The target is a CBS domain-containing protein from Pseudomonadota.

Target sequence: MVSTLHAAGVGTQENRTRRRFMTYTRLPARSLDQNAGLLRPACILPERVGLENPALDVMTDFRRLTAFIATPGDTITQAEERMIRRKVRLLFVMDTLDRVAGLITSTDIQGEKPLKIVQSRGIRRDEVLVADIMTPVDRLEAVDFDDIAHARVGHVLETLKARGRQHALVIEHTEGRQMVRGLLSLSQLCKQLGVTVETTEVADTFLEIEQQLAHV

Starting minibinder: MKKKKKKIKILTGKLYDSKGNEYKLIVIAVFDIDSKPYDLFDDADYLLLYIYDKDGKEVYKARFNNSA

All structures and effects here were computed rather than measured, with each outcome drawn from a comparison of predicted interfaces.

## Mutant 1: F64I

F64I made the modelled interaction much weaker. In the starting design, which served as the parent, F64 on the binder's fourth strand lay among target L157, L160, K161, G164 and L186. The mutant could not be docked reliably, so its contacts are unknown. Since isoleucine is also hydrophobic, the loss suggests that this leucine-rich site needs the reach or flat shape of the ring.

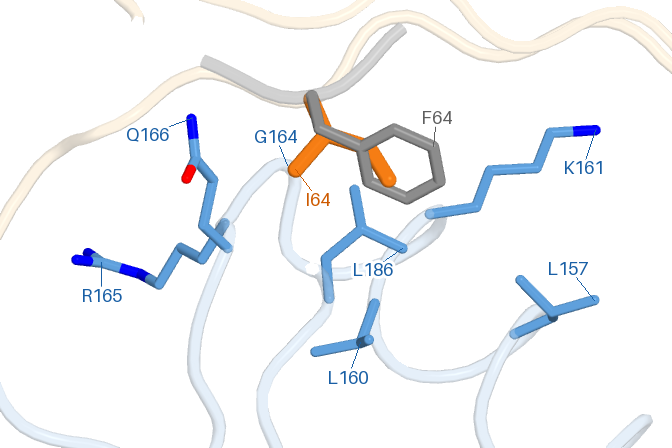
F64I, with the old side chain in gray, the new one in orange and target residues, including L157, L160 and L186, in blue. Only one of the repeated predictions is pictured each time, with dashes for its possible hydrogen bonds; the discussion ignores those that don't recur across predictions.

## Mutant 2: K7T, I8T, S18K, F64K

Together, K7T, I8T, S18K and F64K scored far below the parent. Binder K7 had rested on target T200, I8 had met target E201 and I209, and S18 had only grazed target E52. No dependable complex emerged. Putting a charge where F64 had sat among leucines is a likely cause, though making position 8 polar may also have cost something.

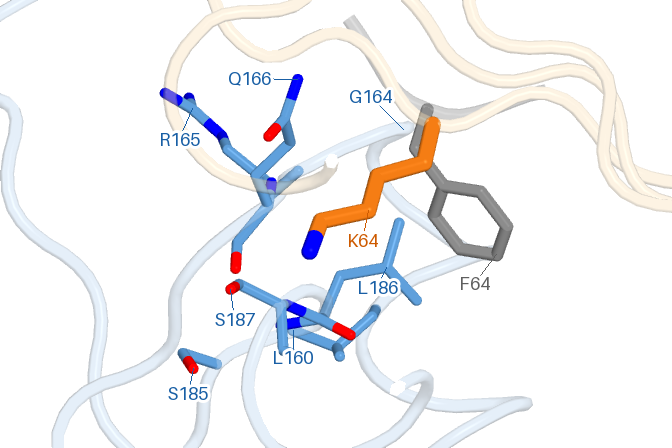
F64K overlaid on the parent's pose, near target L160, G164 and L186.

## Mutant 3: D17K

D17K was predicted to impair binding severely. Binder D17, on the first strand, had no consistent contact with the target, and the mutant's placement was uncertain, so the contacts offer no explanation. The charge reversal may have acted through the binder's own fold.

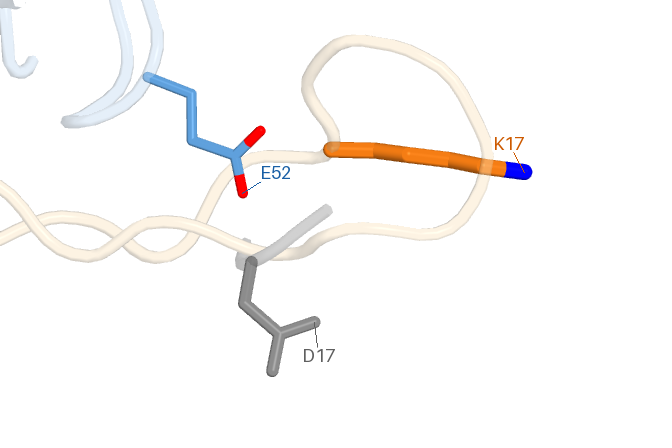
D17K superimposed on the parent's pose, with target E52.

## Mutant 4: T12Y

Predicted affinity decreased with T12Y. Binder T12 had paired its backbone with target T196 while also lying against target E198 and hydrogen bonding to it. The tyrosine mutant had no reliable binding geometry. A bulky ring may fit this stretch of paired strand less well than a compact, strand-favoring threonine.

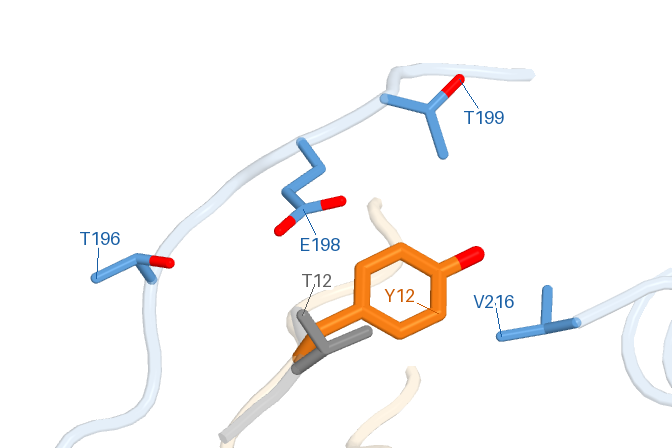
T12Y beside target T196, E198 and V216.

## Mutant 5: K6Y, I8V, T12R, I28V

K6Y, I8V, T12R and I28V scored about level with the parent and were not kept. Binder Y6, V8 and R12 preserved the backbone hydrogen bonds to target A203, E201 and T196, respectively, and the smaller V8 and V28 still reached target I209 and L213. Y6 added contact with target D204, while R12 lost the hydrogen bond to target E198 but touched target V216. Barring compensation among the swaps, that bond was dispensable, so its loss alone probably would not explain T12Y.

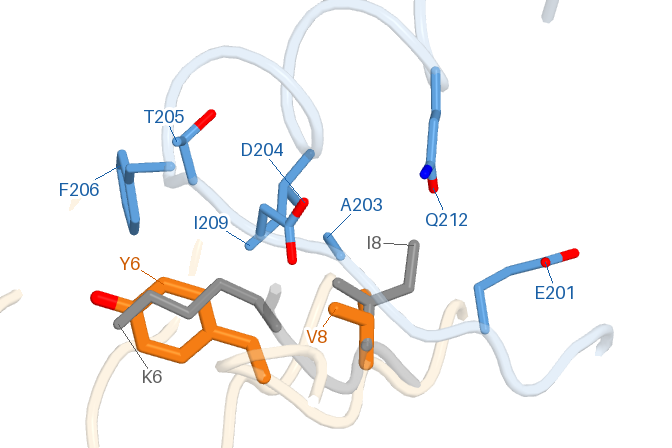
I8V and K6Y near target E201, A203, D204 and I209.

## Mutant 6: D17F

D17F was predicted to destabilize the complex greatly. There was no steady contact to lose at this binder position, and no trustworthy pose to inspect afterward. With both a cation and an aromatic ring faring badly, the aspartate itself seemed to matter, perhaps for the binder's local conformation.

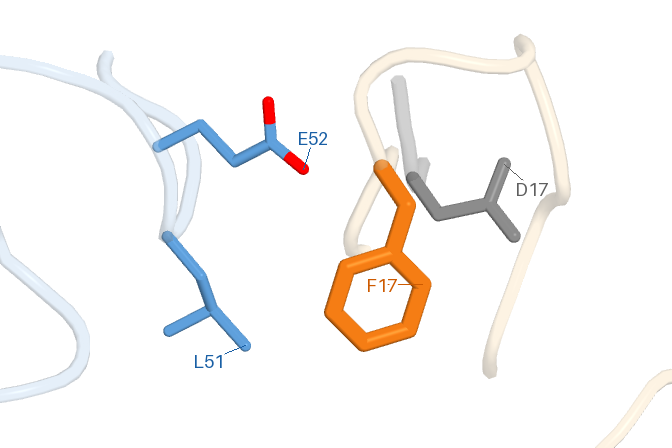
D17F with target L51 and E52.

## Mutant 7: K7I, K9M, L11K, D42L

The modelled interaction became far weaker with K7I, K9M, L11K and D42L. Binder K7 and K9 had both touched target T200, L11 had covered target V195, T196 and V197, and D42 had lain against target R89. The mutant's position was unresolved. Placing lysine over the valines and removing an acid beside an arginine are both plausible penalties, but neither was tested alone.

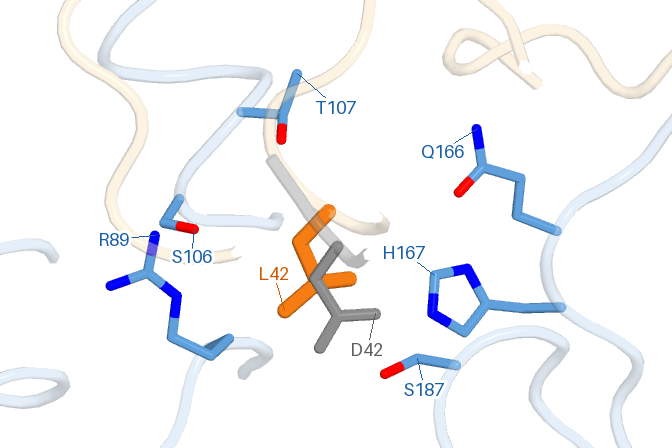
D42L near target R89, T107 and S187.

## Mutant 8: L11Y

L11Y was predicted to improve binding, and this mutant became the parent. The binder's new tyrosine covered the same target residues as the leucine, V195, T196 and V197. Elsewhere, binder L15 lost contact with target L51, and binder D39 lost its salt bridge to target K191. The broad ring may have covered the strand better, although the contacts alone do not account for the gain.

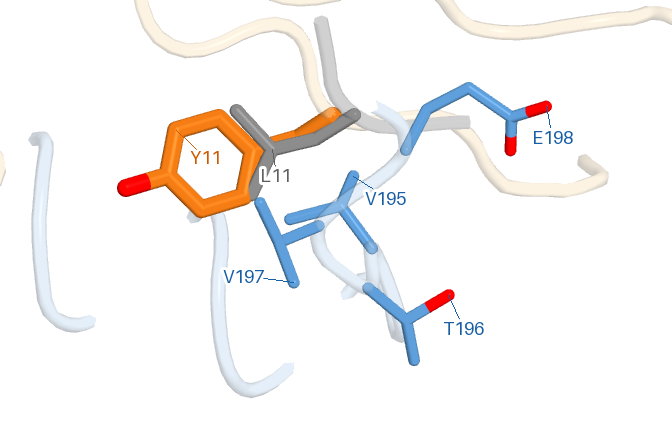
L11Y against target V195, T196 and V197.

## Mutant 9: K7N, Y60N, S67Y, A68D

K7N, Y60N, S67Y and A68D sharply decreased predicted affinity. Binder Y60 had leaned on the target helix at L157 and E158, hydrogen bonding to the glutamate, and a short asparagine would struggle to do both. Binder K7 had touched target T200, S67 had made only glancing contacts, and A68 had met target T135 and R165. The mutant could not be placed with confidence, and the damage cannot be assigned to any one swap.

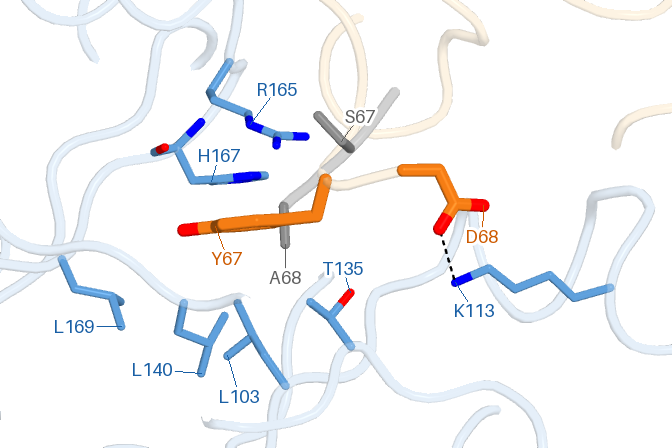
S67Y and A68D near target L103, T135, R165 and H167.

## Mutant 10: V27S

V27S scored far below the parent. Binder V27, on the second strand, had rested against target C190, and the serine version gave no convincing complex. Serine is smaller, polar and less inclined to form strands, so it may have undermined both this nonpolar contact and the binder's sheet.

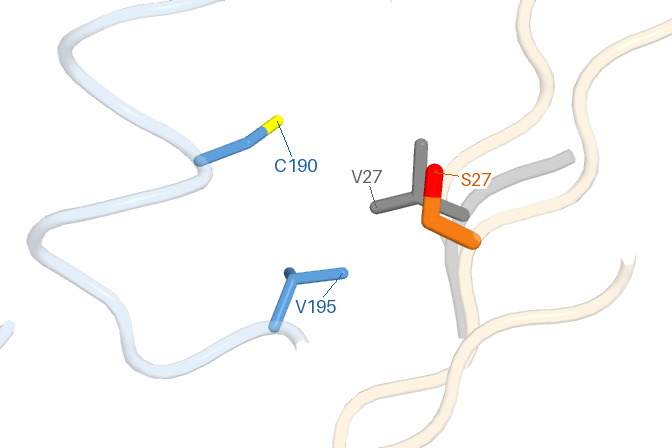
V27S with target C190 and V195.

## Mutant 11: A68Y

A68Y made the modelled interaction much stronger and was carried forward. The binder's terminal alanine had only touched target T135 and made a backbone hydrogen bond to target R165. Tyrosine spread across target L103, T135, L140 and R165 and hydrogen bonded to R165 and the backbone of E141, while its own backbone paired with target Q166 and H167. Binder F64 lost contact with target L157.

The ring apparently filled a partly hydrophobic site that alanine had left open, with polar partners available for its hydroxyl. That fit may also have held the end of the chain in place for backbone pairing.

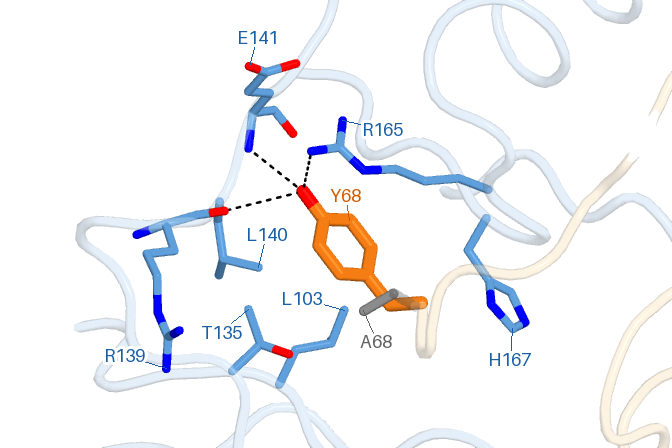
A68Y among target L103, T135, L140, E141, R165 and H167.

## Mutant 12: K24R, I26V, S67E, Y68Q

K24R, I26V, S67E and Y68Q were predicted to impair binding greatly. Binder Q68 still reached target L103 and T135, but lost the contact with L140, the bond to E141 and the backbone pairing with Q166 and H167. Binder E67 lacked the serine's backbone bond to target T105, and neighboring N66 let go of target R163, G164 and R165.

On the second strand, R24 kept the bond to target V216, while V26 largely withdrew from target L213 and V216. Losing the tyrosine probably mattered most, given the effect of A68Y alone, but the other swaps may have contributed.

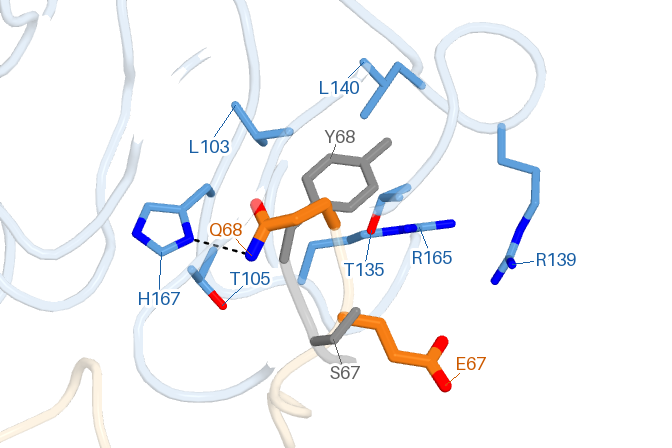
Y68Q and S67E near target L103, T105, T135 and H167.

## Mutant 13: K5R, Y11L, Y38N, L47I

Predicted affinity increased with K5R, Y11L, Y38N and L47I, and all were carried into the new parent. Binder R5 formed a salt bridge with target D204, which the parent's lysine had merely touched. N38 gave up the tyrosine's contact with target I84 and only brushed target R89. L11 and I47 kept their predecessors' partners, and binder F41 gained contact with target L186.

The salt bridge may have helped, but no swap was isolated. In particular, the return to L11 does not show that leucine was preferable, since the other swaps could have outweighed a loss there.

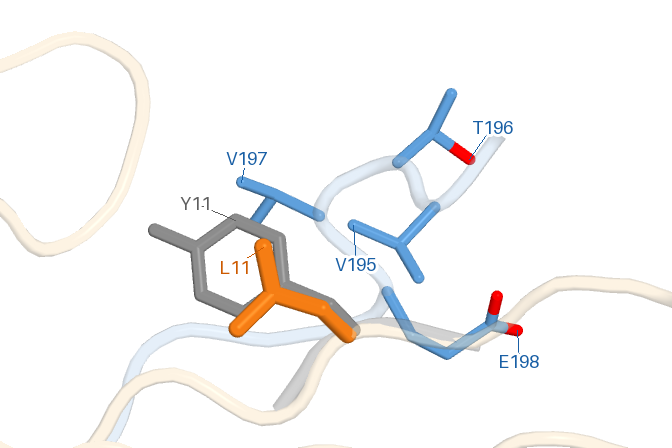
Y11L against target V195, T196 and V197.

## Mutant 14: I33E

I33E left predicted affinity essentially unchanged, and the parent was retained. Binder I33 had touched target V202 from a loop, whereas glutamate found no lasting partner. At the binder's tail, N66 and S67 gained hydrogen bonds to target Q166 and T105, while Y68 lost some of its own. Either the V202 contact mattered little or these shifts offset its loss.

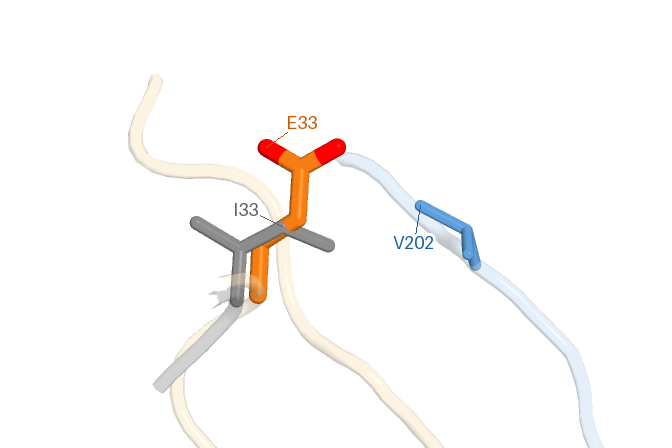
I33E beside target V202.

## Mutant 15: D45H

D45H scored about the same as the parent and was not adopted. Aspartate and histidine alike only skimmed target T107 and Q166 from the binder's third strand, which suggests that neither side chain contributed much to the interface.

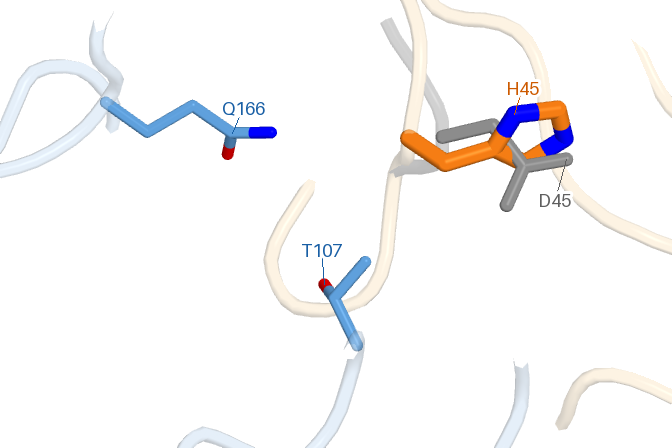
D45H near target T107 and Q166.

## The resulting design

Mutant 13 was the best overall and scored far above the starting design, with a confidently predicted interface. It differed from the start by K5R, Y38N, L47I and A68Y, position 11 having returned to leucine.

Final sequence: MKKKRKKIKILTGKLYDSKGNEYKLIVIAVFDIDSKPNDLFDDADYILLYIYDKDGKEVYKARFNNSY

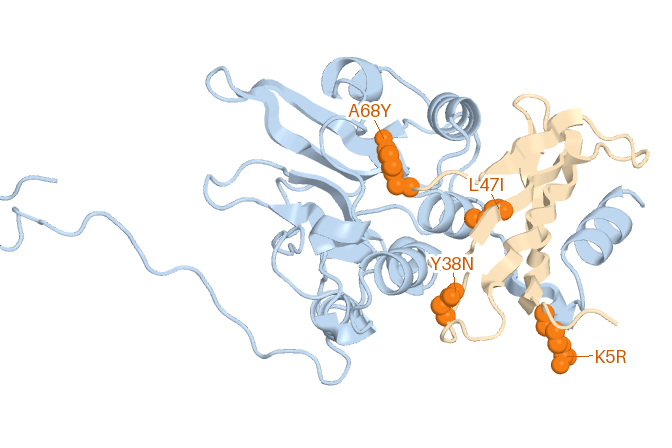
The final complex, with the target in pale blue, the binder in pale orange and side chains that differ from the start as orange spheres.

## What the target wants

The predictions favored aromatic side chains near the binder's C terminus: tyrosine at 68, offering both a ring and hydrogen bonds around target L103, L140 and E141, and phenylalanine at 64, against target L160 and L186.

They also favored a first strand whose backbone, at binder positions 6, 8, 10 and 12, paired along target T196 to A203. Some side chains there could vary, and position 11 accepted leucine or tyrosine over the target's valines, with tyrosine ahead in the direct comparison. The best model also had binder F41 on target L186 and C190, binder Y60 on target L157 and E158, and salt bridges from binder R5 and D43 to target D204 and R89, though none of these was tested alone.

The predictions argued against isoleucine at binder position 64, tyrosine at 12 and serine in place of the nonpolar V27, and, less directly, against lysine at 11 or 64 and glutamine at 68. They also favored keeping binder D17, even though it made no steady contact with the target.